Mutating a minibinder against peptide deformylase

The target is peptide deformylase from Cloacimonadota bacterium.

Target sequence: MKKKIKAMRTFPDIILKVKTKKIRETSKTVLKILDEMEKMVKIADAAGLAANQIGISRSLAVVLVENDRSVKMINPIIKEQQGEEVNEEGCLSIPGCLMHIPRATRVVVEYMDTEGQTKILSATGFTARVLQHEIDHLNGVLIIDRLKPKERLKFLRESKK

Starting binder sequence: SSKEKAEEILEDLDDMAEYAREMDIDPDDIDEYEERVEDFVEENRDLLESGNYEKFLEELEEEAEEISEELLNLATAAVYEEAAR

Here is the predicted structure of the unmutated complex.
């Protein structure tokens, strides 16, 4: 059972649909936000977290990669993607739901690290899926927006109850 | 069958329009989408009359995808707006 993040913003909070603002330079405030996000990801036993999920509309994400190492990402953007696979995804911002989401099986992500240096991360499989998931959040896209129309309508009707 | 799939798609579009009305979306906007569906069916009536459901479905899937996305985008926006009130 995963611990709950008290600051978590959940559907249908509008902050989840607002495209986040990019970071121009790494500041002490940005680094503090990323440190807190890293702690939250680990406490929740989550694969990643985007800053707008905790009410901060800035382009910041933390993703766990192999061996439970965290990567703090500033302004991440997908540069390349290949393949497609449908698999289950959950979201801390949509508690209690699992959805089948199509994703690229391989991505190349460009981001700025906490030292202000541009980095490239090439990922496949689950890590690629998590990267796409968190970058979607930063662009105001939820997994419900990736559902086929019939499935999205079913979700919308059920969520109203 | 292609006929059954086409019927299901048309029913799904009706369900989406009904949901949009439940969300208090402007009826004129919803009527416009329903008219697009009616126009599509009329424009492709020869395929239905000749029993060429496979080609009808192929054409319907493309048109229905566009309409479905537009209707559900409106409905989703309405959900966020209602929550903000």
């Amino acid at each position: 059972m995963k611990k709950k993040i008290k600051a978590m913003r959940t559907f249908p909070d509008i902050i989840l649909k607002v495209k986040t603002k990019k970071i121009r330079e790494t500041s002490k405030t940005v680094l503090k936000i990323l440190d807190e996000m890293e702690k939250m990801v680990k406490i929740a036993d989550a694969a990643g977290l985007a800053a707008n999920q905790i009410g901060i509309s800035r382009s910041l994400a933390v993703v766990l990669v192999e061996n439970d190492r965290s990567v703090k990402m500033i302004n991440p953007i997908i540069k390349e993607q290949q393949g497609e696979e449908v698999n289950e995804e959950g979201c801390l911002s949509i508690p209690g739901c699992l959805m089948h989401i199509p994703r690229a099986t391989r991505v190349v992500v460009e981001y700025m690290d906490t030292e202000g240096q541009t980095k490239i991360l090439s990922a496949t499989g689950f890590t690629a899926r998590v990267l796409q998931h968190e970058i979607d959040h930063l662009n105001g896209v939820l997994i419900i927006d990736r559902l086929k129309p019939k499935e999205r309508l079913k979700f919308l009707r059920e969520s109203k109850k | 069958s292609s006929k059954e799939k086409a019927e299901e798609i048309l029913e799904d579009l009706d369900d989406m329009a009904e949901y949009a009305r439940e969300m208090d979306i402007d009826p004129d906007d919803i009527d416009e989408y329903e008219e697009r569906v009616e126009d599509f069916v009329e424009e492709n009536r020869d395929l239905l009359e000749s029993g060429n459901y496979e080609k009808f479905l192929e054409e319907l899937e493309e048109e229905a995808e566009e309409i479905s996305e537009e209707l559900l985008n409106l409905a989703t926006a309405a959900v966020y707006e209602e929550a903000a009130r």

All structures and binding outcomes here are computed predictions, not measurements.

D15E+M16F+E18D+Y80W in the binder is expected to lower affinity for the target relative to the template, the best design so far and for now the starting one. In the template's helix 1, D15 forms a backbone hydrogen bond with target R157, M16 rests on target P149 and E18 grazes target R157. In helix 3, Y80 lies across target F11, P12, D13, I14 and K17. The candidate cannot be placed reliably on the target, and no single mutation can be blamed.

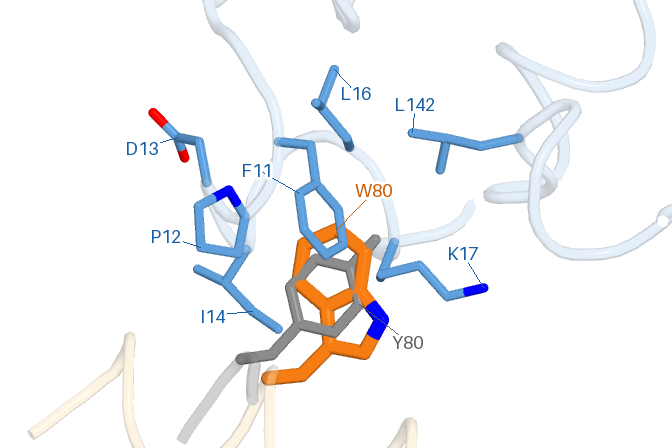
Y80W near target F11, P12, D13, I14 and K17, with the old side chain gray, the new one orange and target residues blue. The close-ups each come from a single predicted structure, whose polar contacts are dashed; only those that persist from model to model count as bonds in the text.

What M16R+Y19I+E69Q+V79Y produces is much weaker predicted binding. In the template, M16 and Y19 of helix 1 cover target P149, L153, L156 and R157, while in helix 3 E69 pairs with target R152 and V79 sits against target F11 and P12. No dependable complex emerges. Adding a positive charge and removing a negative one beside a basic target helix may contribute, as may crowding at position 79.

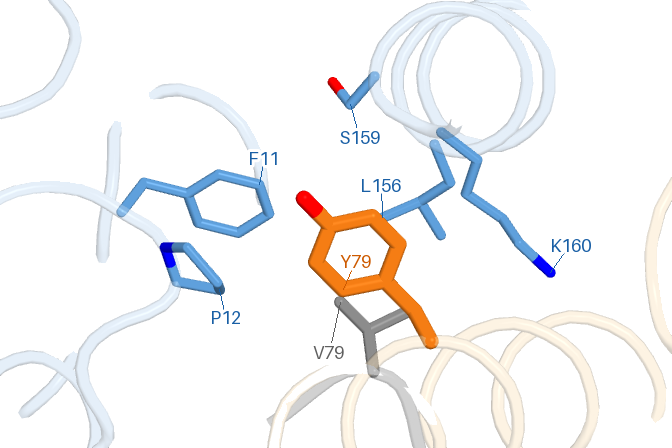
V79Y with target F11, P12, L156, S159 and K160.

Set against the template, Y80G is predicted to underperform. Glycine keeps none of the ring's steady contacts with the target patch from F11 to K17, and the binder shifts. Binder D15 trades its hydrogen bond with target R157 for a salt bridge to target K150, which loses binder E8 and gains M16. Binder Y19 also leaves target L156. The ring appears to help position the whole binder.

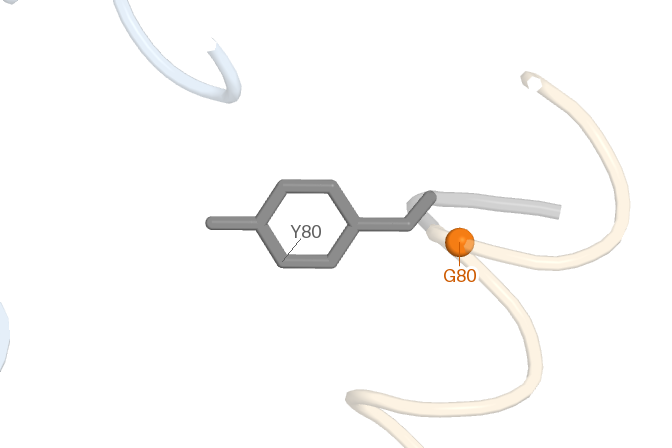
Y80G, with the old binder laid onto the new pose and no target residue near enough to draw.

Summary for Y80A: a large predicted setback. A methyl group replaces the ring that spans the target patch around P12, and the binder finds no convincing placement. Both small residues suggest that this site needs a broad side chain, though the contacts do not explain why alanine fares worse than glycine.

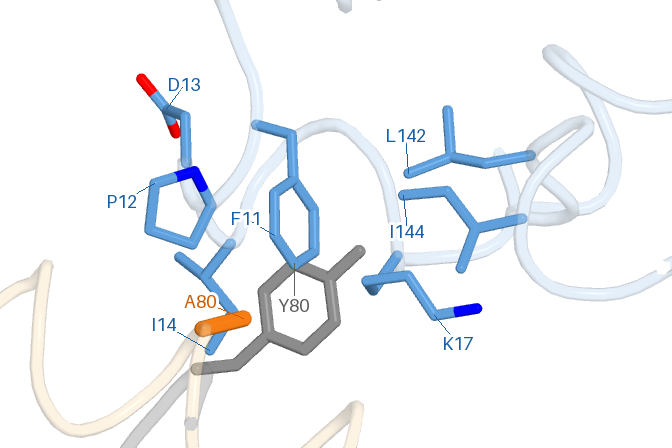
Y80A with target F11, P12, D13, I14 and K17.

E63K in the binder is expected to leave affinity about the same. This helix 3 position has no lasting contact with the target as either glutamate or lysine, which probably explains why reversing its charge matters so little. The template stays.

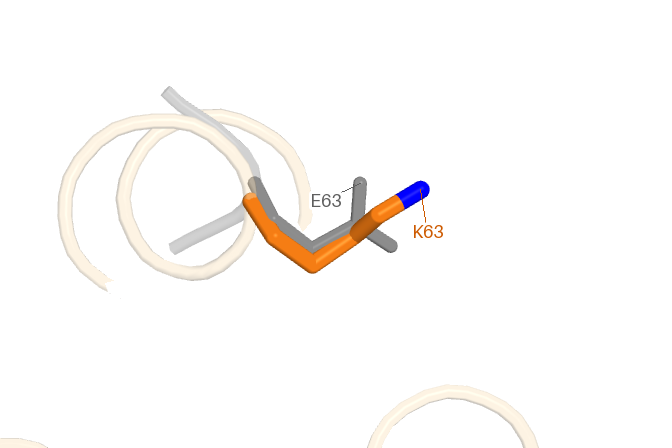
E63K, with no target residue near enough to draw.

What R85Q produces is essentially unaltered predicted binding. The binder's last residue lies in a loop, and neither arginine nor glutamine engages the target steadily there. The mutation is not kept.

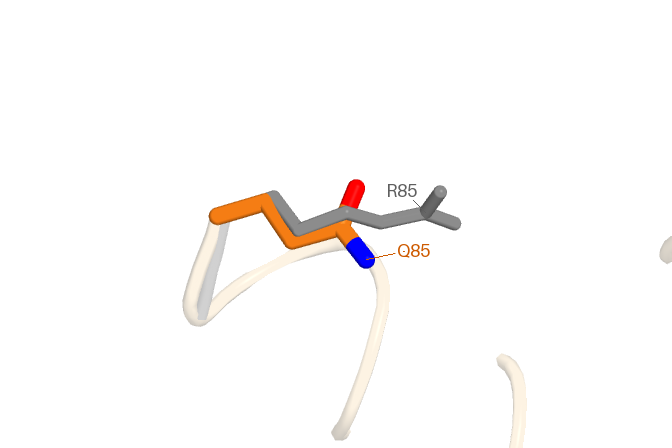
R85Q, with no target residue within drawing range.

Set against the template, S68T is predicted to outperform it. Both residues touch target P149 from helix 3, but threonine's extra methyl may fit the proline ring better. Helix 1 contacts change too: D15 gains a salt bridge to target K150, and M16 reaches target K150 and L153. In exchange, binder E8 loses its salt bridge to target K150, D15 its hydrogen bond with target R157, and Y19 its contact with target L156. This candidate becomes the template.

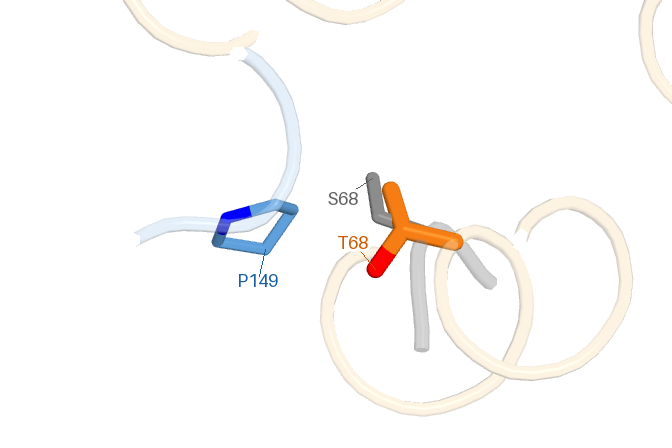
S68T beside target P149.

Summary for Y80W: a predicted setback. Tryptophan covers the same target residues as tyrosine and adds hydrogen bonds to the backbone of target P12 and D13. The contacts therefore do not account for the result, and a larger ring with extra bonds is not necessarily a gain. The template keeps Y80.

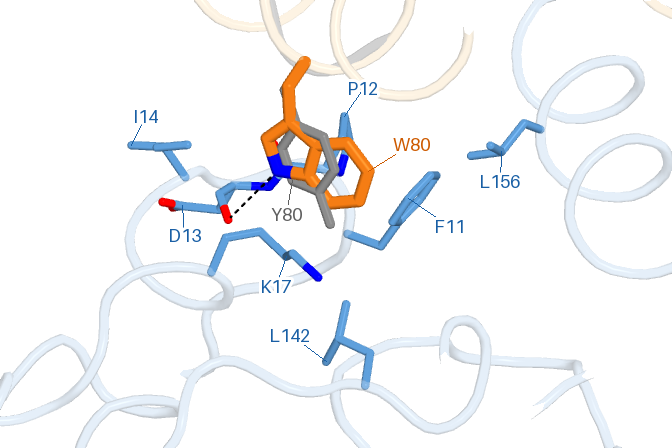
Y80W with target F11, P12, D13, I14 and K17.

Y19D+E35D+E65R+A78L in the binder is expected to raise affinity for the target. In helix 1, Y19 lies against target K150, L153, K154 and R157, a largely positive surface. Aspartate retains contact with L153 and R157 and adds a salt bridge to the latter. In helix 3, A78 only brushes target K160, whereas leucine settles against it, and binder M23 gains contact with that lysine too. Positions 35 in helix 2 and 65 in helix 3 have no steady target contact before or after. The new charge pair and added packing are plausible causes, but neither is tested alone. All four mutations enter the template.

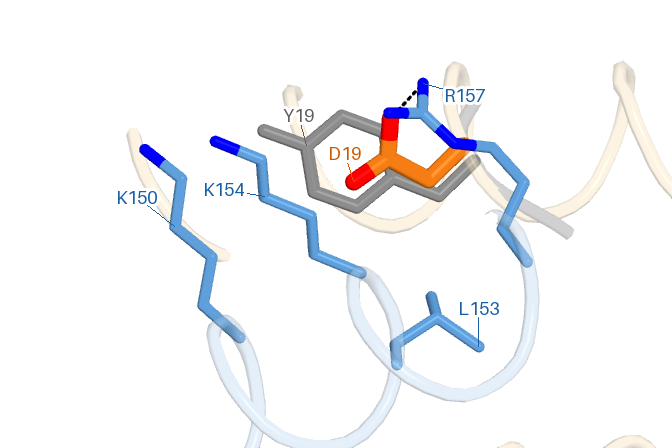
Y19D with target K150, L153, K154 and R157.

What M16L produces is weaker predicted binding. Leucine still meets target P149, K150 and L153 from helix 1, but packing is lost between binder D19 and target R157 and between binder L78 and target K160. The shorter, branched side chain may seat the helices differently than flexible methionine does. M16 stays.

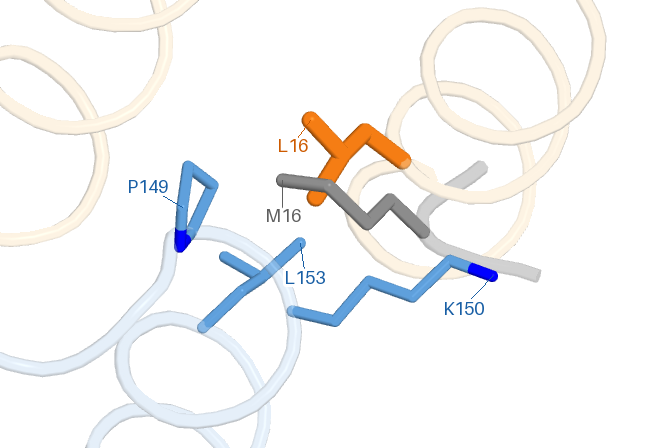
M16L with target P149, K150 and L153.

Set against the template, D24E is predicted to roughly match it. Aspartate in this binder loop skims target K160, and glutamate has no steady partner. The charge is conserved and the lost contact seems too marginal to matter. The template is unchanged.

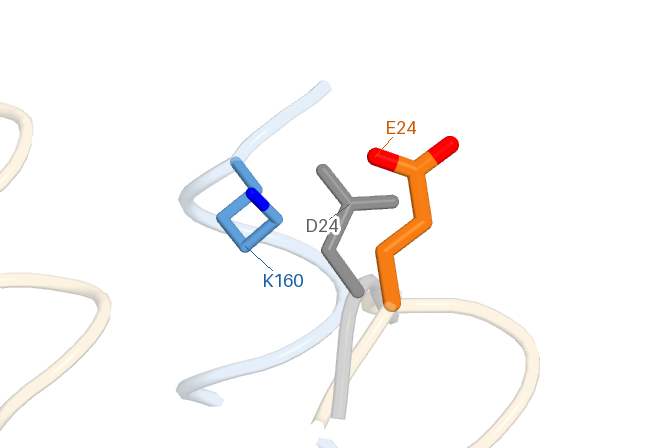
D24E near target K160.

Summary for D12Y+L72I+A75D+E82P: a large predicted setback. In the template, D12 in helix 1 and E82 in helix 3 form salt bridges with target K150 and K160, respectively. Also in helix 3, L72 nestles against target P149, R152 and L153, and A75 lightly meets target L153 and L156. The candidate has no reliable bound arrangement. Removing those acids, placing a charge beside leucines and putting proline in a helix could each do harm.

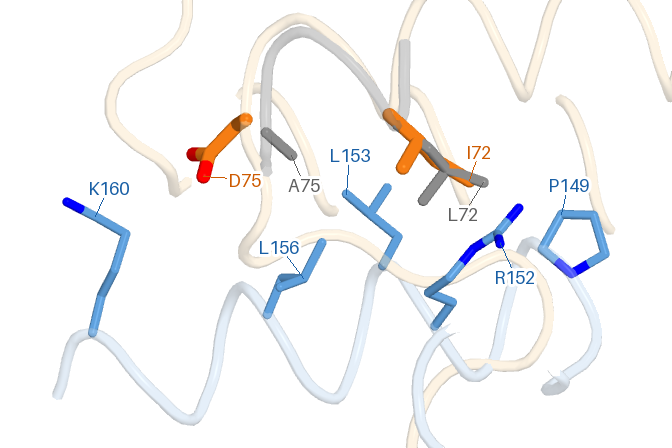
L72I+A75D laid onto the earlier design's pose, with target P149, R152, L153, L156 and K160.

D15E+A20S+Y80F+E82N in the binder is expected to lower affinity. In helix 1, E15 keeps the salt bridge to target K150 but loses aspartate's packing there, while position 20 stays at the edge of target L153. In helix 3, F80 covers the same patch as tyrosine, but neutral N82 gives up the salt bridge to target K160. A looser hold on these lysines may be responsible, although a role for the missing tyrosine hydroxyl cannot be excluded.

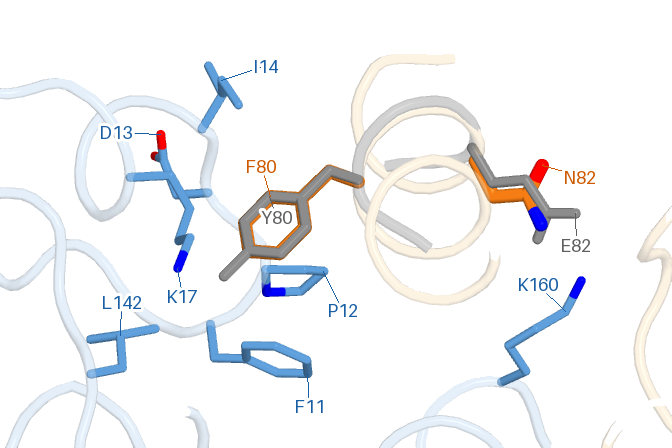
Y80F+E82N with target F11, P12, D13, I14, K17 and K160.

What D12T+D19E+L78V+A83E produces is weaker binding in the model. Binder T12 still touches target K150 but cannot pair with its charge, and the shorter V78 no longer holds target K160. Binder E19 preserves the salt bridge to target R157, and E83, near the end of helix 3, rests on target P12 as alanine does. Binder T68 also comes off target P149. The cost may be spread over these losses.

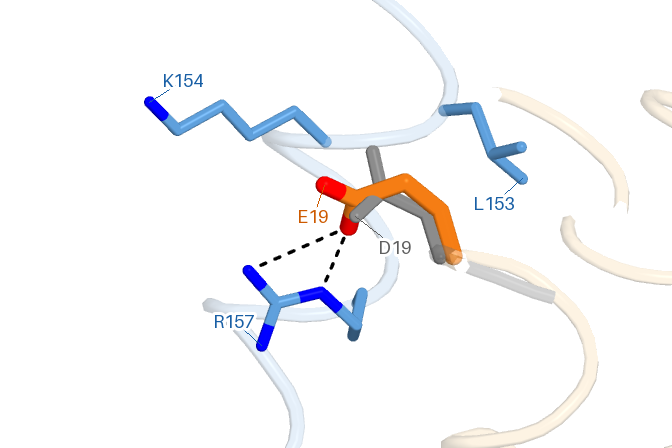
D19E with target L153, K154 and R157.

Set against the template, E82D is predicted to come out about level. The shorter acid still forms the salt bridge from helix 3 to target K160, although binder M23 loses its contact with that lysine. Side chain length seems to matter little here while the charge remains. The template retains E82.

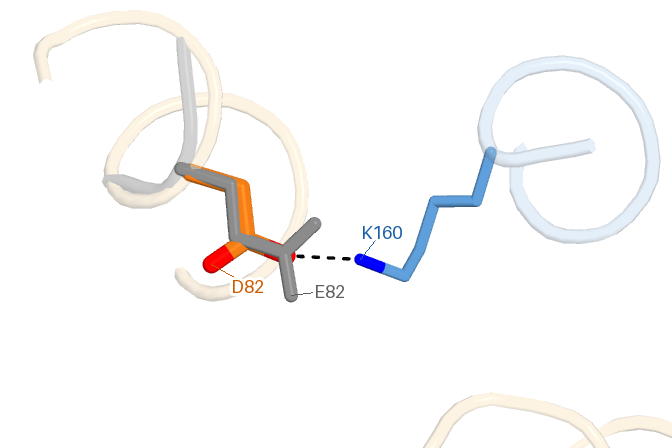
E82D beside target K160.

Summary for D12Y+D24R+T76L+Y80V: a large predicted setback. Binder Y12 stays against target K150 but swaps the salt bridge for a hydrogen bond to its backbone, and R24 in the loop brings a positive charge close to target K160. In helix 3, V80 reaches only I14 of the target patch that tyrosine covers, while L76 leans on target F11 and L156, where threonine hardly reaches L156. Binder A75 gains contact with target L156, and M23 a backbone hydrogen bond with target K160. However, binder D19 and E22 lose packing against target R157, as does V79 against target K160. The new contacts apparently cannot offset the combined losses and repulsion.

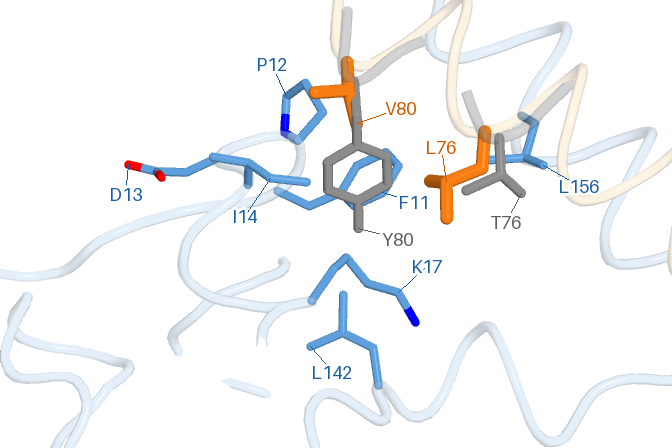
T76L+Y80V with target F11, P12, I14, K17 and L156.

D15N+D24T+A75P+E82N in the binder is expected to lower affinity sharply. The mutations neutralize binder D15 and E82, the partners of target K150 and K160, along with D24 at the fringe of K160. Proline replaces the alanine near target L153 and L156 and may bend helix 3. No trustworthy complex is obtained, and the effects of charge and backbone shape cannot be separated.

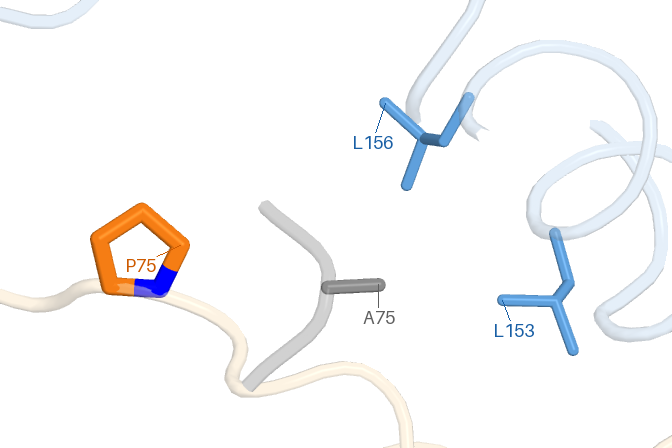
A75P laid onto the earlier design's pose, with target L153 and L156.

What D15T+E22D+D24K+Y80D produces is weaker predicted binding. In helix 1, T15 touches target K150 without the former salt bridge, while D22 keeps glutamate's packing and charge pairing with target R157. Binder K24 makes no steady contact from the loop. Binder D80 exchanges the ring's broad coverage for a salt bridge to target K17, which seems insufficient to make up for what the candidate loses. The template stands.

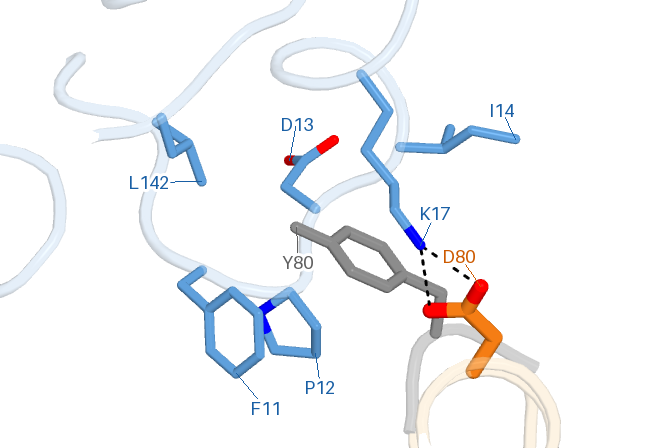
Y80D with target F11, P12, D13, I14 and K17.

The best design overall carries Y19D+E35D+E65R+S68T+A78L. It is predicted to bind far better than the starting design, and its interface is modelled with confidence.

Final binder sequence: SSKEKAEEILEDLDDMAEDAREMDIDPDDIDEYEDRVEDFVEENRDLLESGNYEKFLEELEEEAREITEELLNLATALVYEEAAR

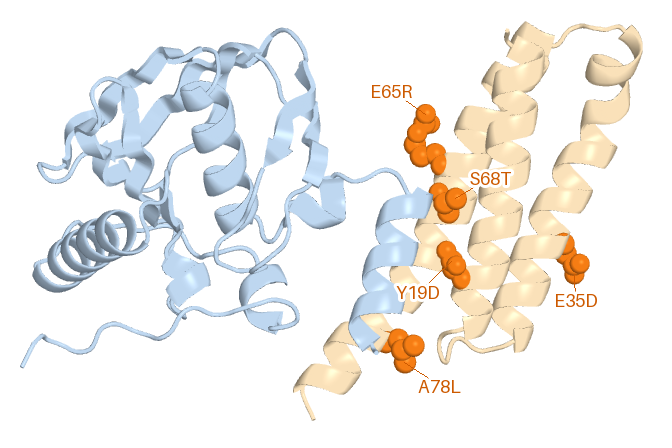
The whole final complex, with the target pale blue, the binder pale orange and side chains that differ from the start as orange spheres.

The predictions favor a binder that lines the target's basic helix with acids: D12 and D15 facing target K150, D19 and E22 facing target R157, and either glutamate or aspartate at 82 facing target K160. Alongside these charges they favor close packing, with binder M16, T68 and L72 around target P149 and L153, and binder M23 and L78 against target K160. Single mutations support methionine over leucine at 16 and threonine over serine at 68, whereas D19 and L78 are supported only as part of a group.

On the target patch from F11 to K17, the predictions favor tyrosine at binder position 80, flanked by V79 and A83. Glycine, alanine and tryptophan each do worse there on their own. With less certainty, since the evidence comes from combined mutations, the predictions also argue against neutralizing the interface acids, placing positive charge next to target K160, setting an acid beside target L153 and L156, and putting proline in helix 3. Changes at binder positions 63 and 85, which lack steady target contact, are expected to make little difference.